Designing a nanobody against a copper chaperone from Xylophilus ampelinus

How does a protein grip a surface that offers so little to hold? The site on this target, a copper chaperone from Xylophilus ampelinus, consists of helical stretches rich in alanine, with a few larger nonpolar and polar side chains, bordered by glycine-containing loops. A binder must fit those small side chains closely while finding partners for any polar groups it buries. Nothing here rests on measured binding, and every structure and outcome is a computed prediction.

The target, possibly one domain of the full protein: MSARAARAGGPVSPFFREVSMRQKFEVSGMSCAHCSQAVQDAVQAIDPQAQVTVDLPTGQVDVLSEHPRESLRLAIENAGYRAA

The starting nanobody: QVQLQESGGGLVQAGGSLRLSCAKSGRGAFTFYTGWFRQAPGKEREFVAAIKVVEGSTNYADSVKGRFTILRDKGMNTAYLQMNSLEPEDTAVYYCAATKKREFREENIDFWGQGTQVTVSS

The two are predicted to dock like this:
Amino acid sequence: MSARAARAGGPVSPFFREVSMRQKFEVSGMSCAHCSQAVQDAVQAIDPQAQVTVDLPTGQVDVLSEHPRESLRLAIENAGYRAA
Amino acid sequence: QVQLQESGGGLVQAGGSLRLSCAKSGRGAFTFYTGWFRQAPGKEREFVAAIKVVEGSTNYADSVKGRFTILRDKGMNTAYLQMNSLEPEDTAVYYCAATKKREFREENIDFWGQGTQVTVSS
């Protein structure tokens, strides 16, 4: 019985409202390597737990985050890049 | 390389209105807030208004509440300060400011505009 009680979902388990979604953006204006870090920093300023992958040759930015797509897009644009 | 450029200052009669603009240009820095400070002759620079750029929440100094409105244009990285019911006490140089930090306080400002003069005549 103790092994079954070890399964997740105990009475005091942390409740997470994480609904993370993979969002893809086509980002223009990233003409240099430090631009990748600036985009990552912008997204993570909104969501510090976001997983961000930047592919500079294609301009594709993948974001795994619980935050709305529009908020992530606006953060990238606030950093000076266009995001679609 | 981030730069802030104010515009819209000038001379206006008491009771009138002005709209200030602050355009953010350049790449490489996300700024949580943009907003405004002002400095009247012989006084310390004081907070006027701020907006969280993505979230859109606003905050105002008590002296301008109900008369000033800060707005943003998401697509152009531009903030506006609509100033209504202007009084001679509003005469000051208005500075656009932006910060990468989660607090809009003068000591935390990362980018300053050059300032635009607002003069309210009686």

Numbering runs sequentially along each chain, without an antibody scheme. Each trial changes the binder and is compared with the current lead, which at first is the starting design.

Binder G28, in CDR1, makes a backbone-to-backbone hydrogen bond with target A79. What happens to affinity when G28Y is introduced? Predicted affinity falls sharply. The variant has no reliable placement on the target, perhaps because a ring cannot fit where the backbones come so close.

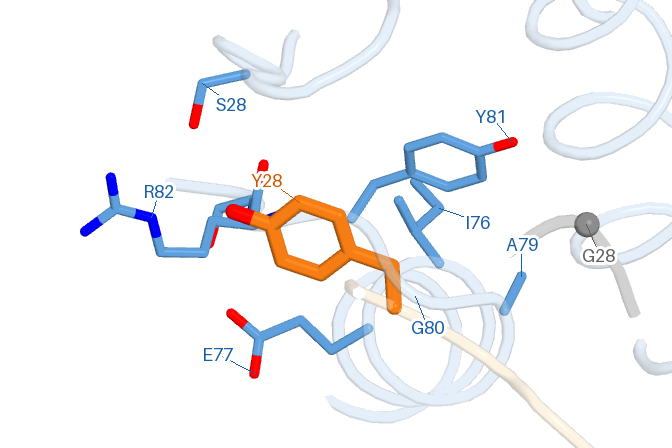
G28Y is laid onto the earlier pose near target A79, G80 and Y81, with the old side chain gray, the new one orange and target residues blue. Dashes in these pictures mark polar contacts in a single prediction; the discussion ignores those that don't recur across predictions.

Is G28S, a much smaller addition at the same contact with target A79, likely to hurt the interaction? Yes, it is predicted to hurt badly, and the pose is again uncertain. Either there is no room even for serine, or the loop needs a backbone shape that glycine adopts most easily.

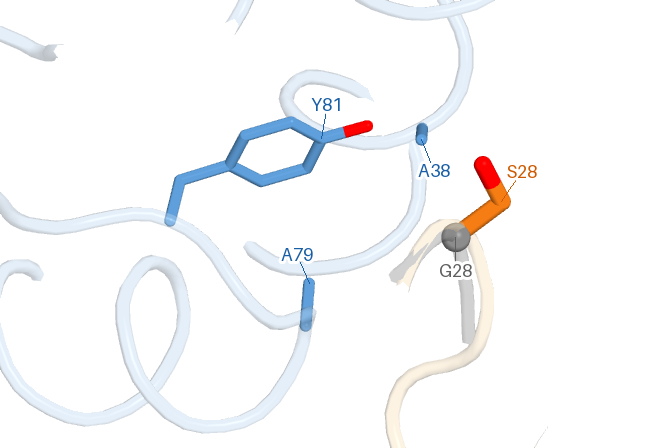
G28S is shown with target A38, A79 and Y81.

Binder F30, also in CDR1, lies against target A42, A45, I46, A75 and N78. Any binding penalty from F30I? Yes, a large predicted penalty, with no dependable pose. Isoleucine is nonpolar too, but its shorter, branched shape probably cannot cover the patch as a flat ring does.

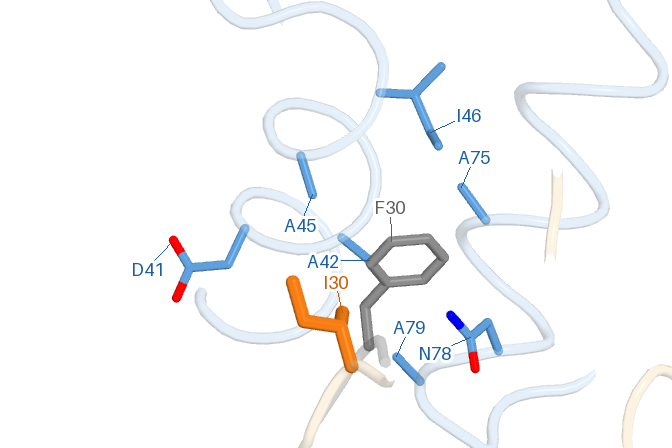
F30I is shown with target A42, A45, I46, A75 and N78.

In CDR3, binder R102 hydrogen-bonds to the backbone of target A45. What does R102G do to affinity? It lowers it, by prediction. Glycine keeps no lasting contact with the target. Losing the long, positive side chain may be the cost, though a floppier loop could also contribute.

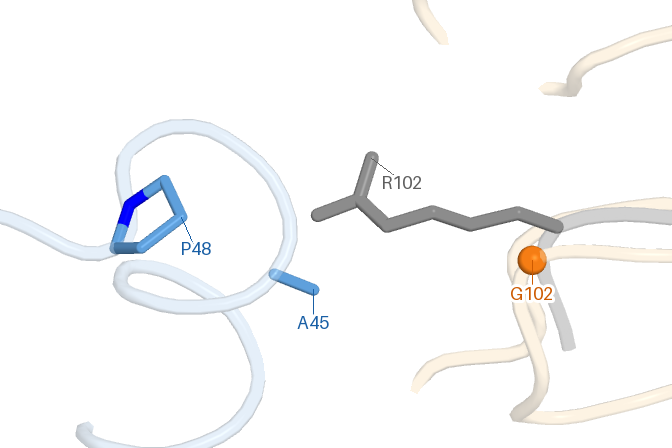
R102G is shown with target A45 and P48.

Return to binder F30, on the patch around target A42 and I46. Does F30L weaken binding? Yes, the prediction is much weaker binding, and the complex cannot be modelled with confidence. Moving the branch farther from the backbone is no remedy, which suggests that nonpolar character alone is insufficient.

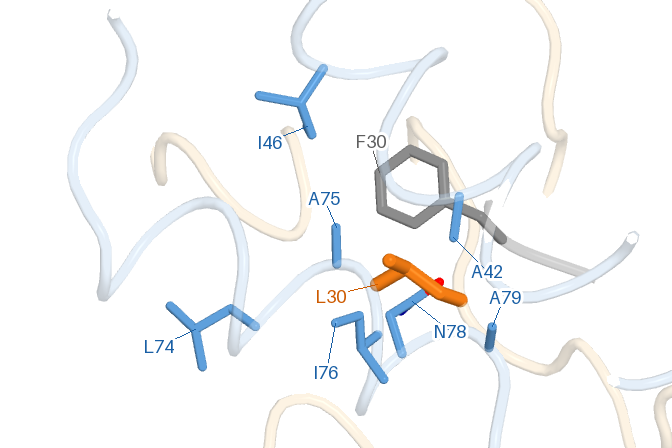
F30L is laid onto the earlier pose near target A42, I46, A75 and N78.

Binder G26, in CDR1, only grazes target A79 and G80. So if we introduce G26R, does binding go down? Yes, predicted binding drops, and the pose becomes doubtful. Such light contacts hardly explain this, but the glycine may help shape the loop.

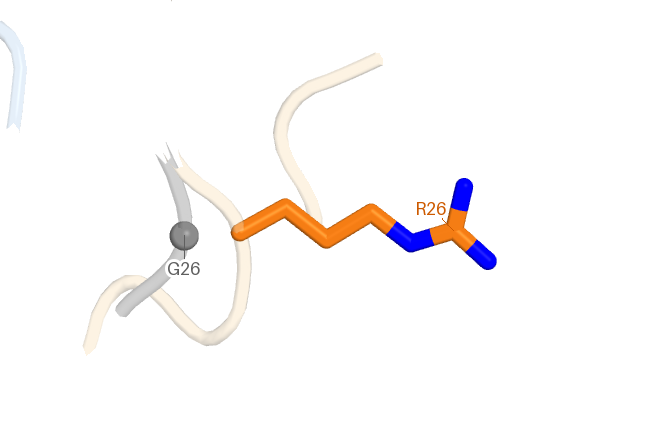
G26R is shown, with no target residue close enough to draw.

Binder K52, in CDR2, has no sustained contact with the target. What happens to affinity with K52D? Predicted affinity falls. Aspartate does not engage the target either, but nearby binder V54 loses its contacts with target S71 and L74. Reversing the charge may shift CDR2, so the effect is probably indirect.

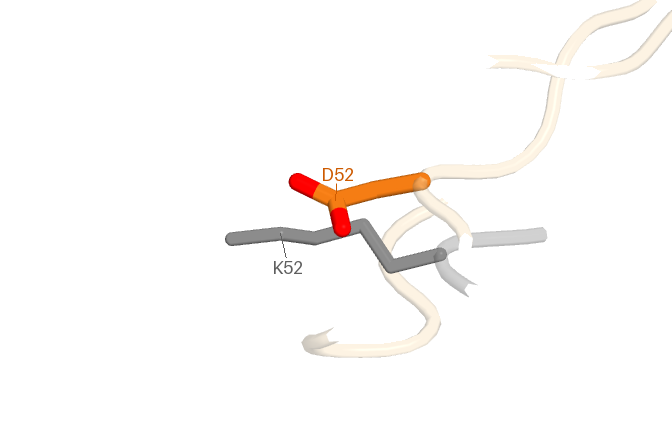
K52D is shown, with no target residue near enough to appear.

Binder F32, in CDR1, rests against target A45. Would you expect F32L to hurt the interaction? Yes, it is predicted to hurt severely, leaving no trustworthy pose. That is a steep price for a modest contact, so the ring may also brace the binder's own loops.

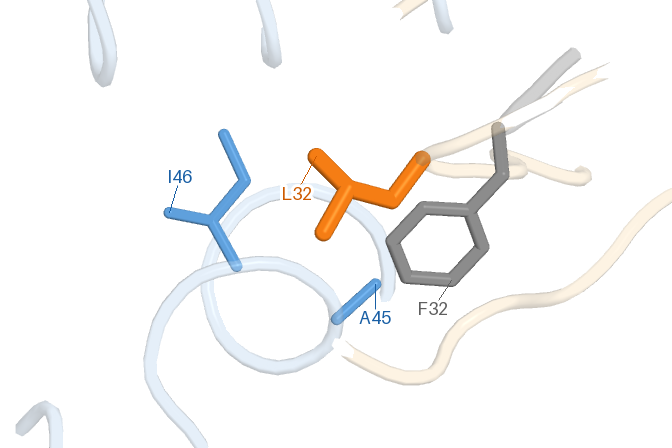
F32L is shown with target A45 and I46.

Binder V54, in CDR2, touches target I46, S71 and L74. Any penalty from V54M? None, and the predicted bonus is large. Methionine keeps I46 and L74 while trading S71 for A75. Its longer, flexible side chain probably settles farther into the nonpolar patch that binder F30 also occupies. The V54M design becomes the current lead.

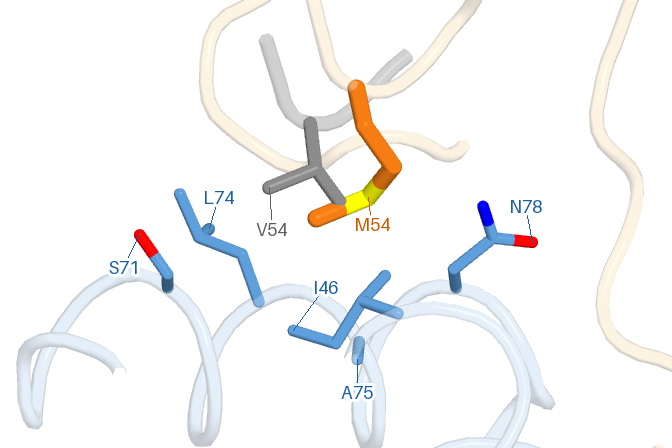
V54M is shown with target I46, S71, L74, A75 and N78.

Binder T31, in CDR1, hydrogen-bonds to target N78 through both its backbone and its side chain. What does T31N do to affinity? It lowers predicted affinity greatly, and no convincing pose emerges. Asparagine can form hydrogen bonds too, so the trouble may be its longer reach or the loss of threonine's branch next to the backbone.

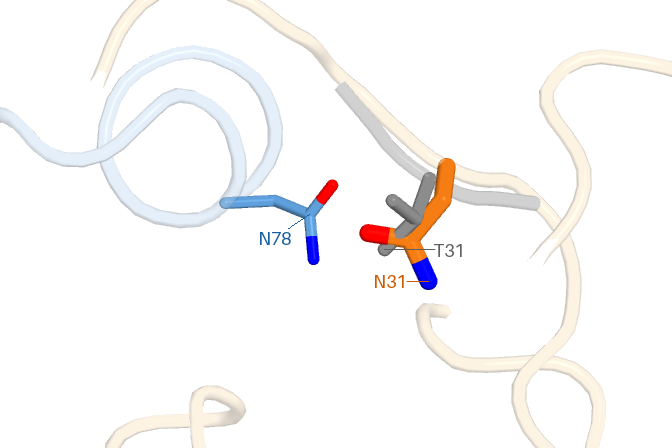
T31N is shown with target N78.

Back at binder G28 and its backbone bond to target A79, does G28V weaken binding in the current lead? Yes, predicted binding is far weaker, and the placement is unreliable. Aromatic, small polar and branched replacements all fare alike, which points to a need for glycine's small size or backbone freedom.

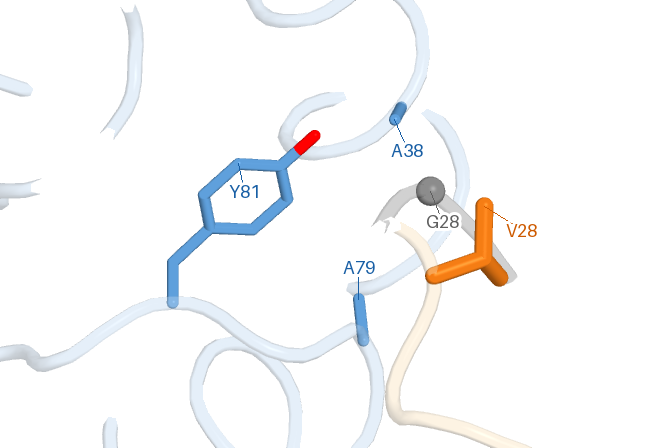
G28V is laid onto the earlier pose near target A38, A79 and Y81.

Consider binder T31 again, with its backbone and hydroxyl bonded to target N78. If we introduce T31V, does binding go down? No, it is predicted to go up. The backbone bond survives, while the side-chain bond disappears, as does the bond from binder K24 to the N78 side chain. Valine keeps threonine's branched shape, which asparagine lacks, and may be cheaper to bury than a hydroxyl. The current lead now carries V54M/T31V.

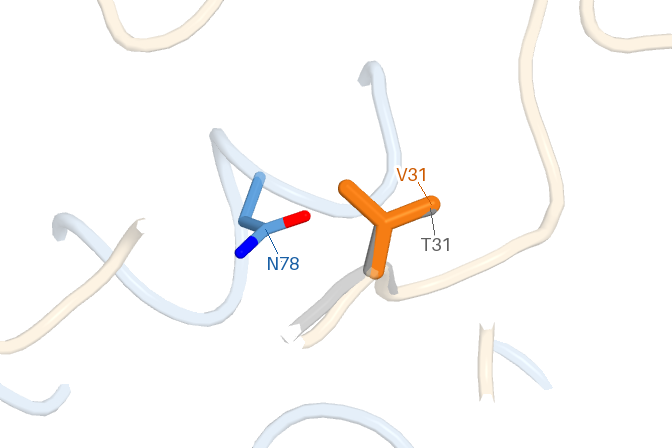
T31V is shown with target N78.

Binder F30 still covers target A42, A45, I46, A75 and N78. What happens to affinity with F30Y? Predicted affinity falls, though less steeply than with isoleucine or leucine. Tyrosine touches the same residues, but binder M54 loses contact with target I46. The ring seems to preserve the fit, while the added hydroxyl may crowd the methionine.

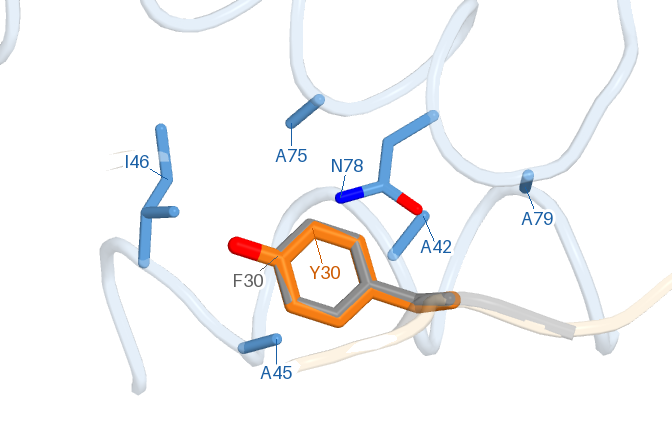
F30Y is shown with target A42, A45, I46, A75 and N78.

Binder R27, in CDR1, hydrogen-bonds to the backbone of target G29 and lies along target G29, G80 and Y81. Is R27E likely to hurt the interaction? No, the prediction stays about the same. Glutamate keeps G80 and Y81 and hydrogen-bonds to target S31 instead of G29. Charge seems to matter little here, and the current lead stands.

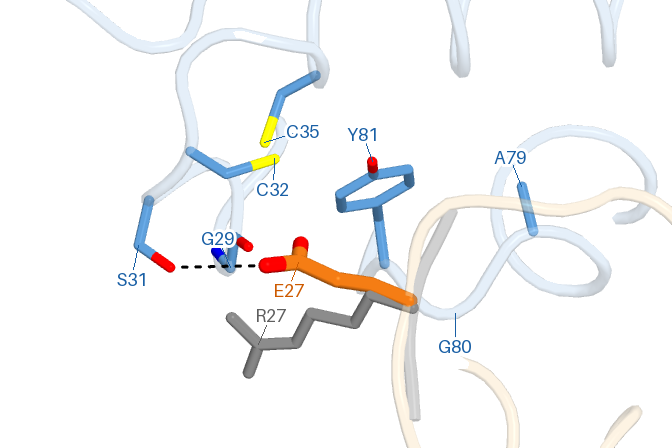
R27E is shown with target G29, S31, G80 and Y81.

Any penalty from R27T, which puts a short side chain in place of the arginine lying along target G29, G80 and Y81? None is predicted, and no bonus either. Threonine touches G80 and Y81 without a hydrogen bond, so that bond appears dispensable. The current lead keeps R27.

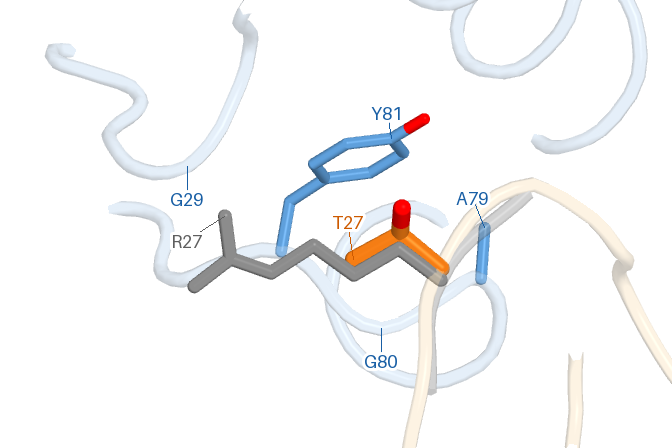
R27T is shown with target G29, G80 and Y81.

What does F30D do to affinity, replacing the binder's ring against target A42, I46 and their neighbors? It lowers predicted affinity sharply, and the pose is uncertain. Aspartate probably pays twice, by leaving space unfilled and by bringing a charge to a mostly nonpolar surface.

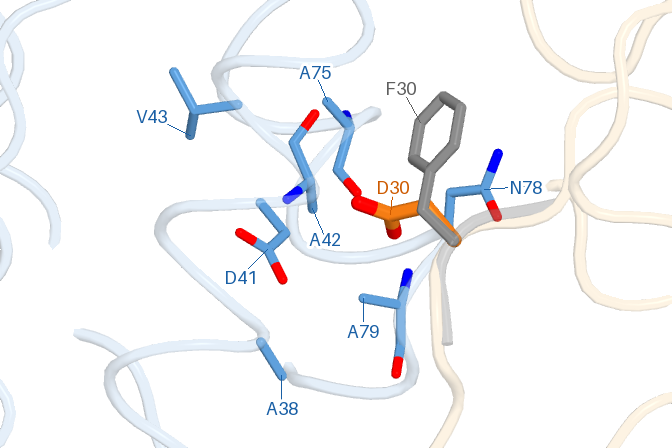
F30D is laid onto the earlier pose near target A42, A75 and N78.

Binder F32 still rests on target A45. Does F32L weaken binding now that the current lead carries V54M/T31V? Yes, predicted binding is again far weaker. Leucine has no stable hold on the target. Elsewhere, binder K24 regains its bond to the target N78 side chain, binder A29 forms a backbone bond with target A79, and binder F30 also touches A79. These additions do not compensate, and may reflect a loop that shifts without the ring's support.

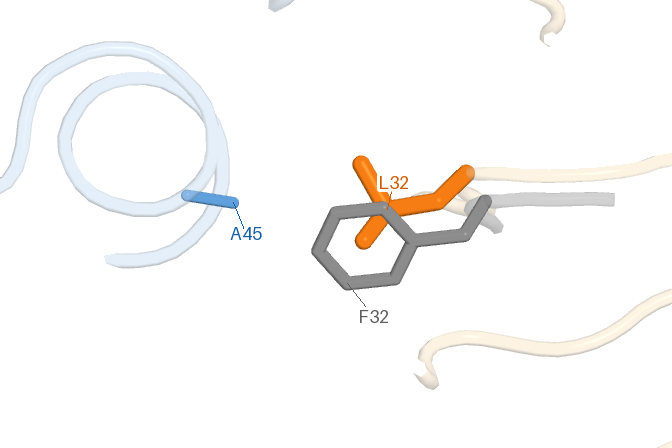
F32L is shown with target A45.

If we introduce F30P, at the binder's contact with target A42, A45, I46, A75 and N78, does binding go down? Yes, it drops steeply in the prediction, with no credible pose. Proline lacks the reach of an aromatic side chain and may also distort CDR1.

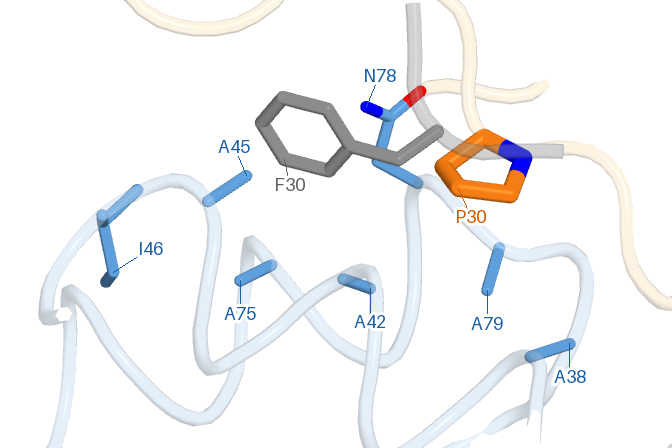
F30P is shown with target A42, A45, I46, A75 and N78.

In the current lead, binder R102 only brushes target A45. What happens to affinity with R102K? Predicted affinity holds about steady, although lysine makes no persistent target contact. Length or positive charge may matter more than a particular bond, but glycine was tried in a different design, so the comparison is loose. The current lead keeps R102.

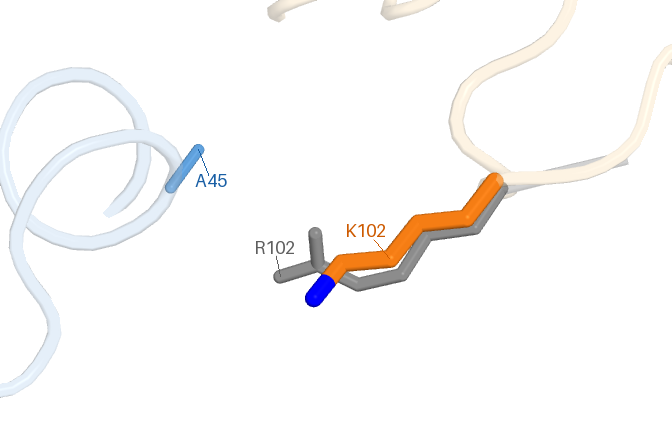
R102K is shown with target A45.

The best design overall is V54M/T31V, with a confidently modelled interface and far better predicted binding than the start.

Its sequence: QVQLQESGGGLVQAGGSLRLSCAKSGRGAFVFYTGWFRQAPGKEREFVAAIKVMEGSTNYADSVKGRFTILRDKGMNTAYLQMNSLEPEDTAVYYCAATKKREFREENIDFWGQGTQVTVSS

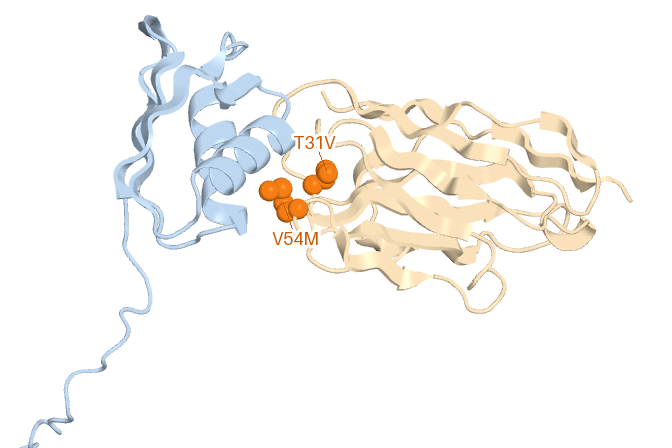
The whole final complex shows the target in pale blue, the binder in pale orange and the side chains changed by V54M/T31V as orange spheres.

So what does this target want from a binder? The predictions favor close nonpolar cover of its helices. At binder position 30 they favor phenylalanine, spanning target A42, A45, I46, A75 and N78. Beside it they favor methionine at 54, reaching target I46, L74, A75 and N78, and phenylalanine at 32, over target A45. Framework M76 of the binder also touches target L74 and N78, though its contribution is untested.

The predicted hydrogen bonds rely heavily on backbone atoms. Binder G28 pairs with target A79, binder K24 bonds to the backbone of target N78, and position 31 bonds to N78 through its own backbone, with compact, branched valine the favored side chain. Binder position 27 accepts arginine, glutamate or threonine about equally, and 102 accepts arginine or lysine.

The predictions argue against replacing the binder's glycines at 26 and 28, giving up the ring at 30 or 32, or adding a hydroxyl to the ring at 30. They also disfavor asparagine at 31, aspartate at 52 and glycine at 102. On this surface, they favor a well-fitted shape over extra side-chain hydrogen bonds.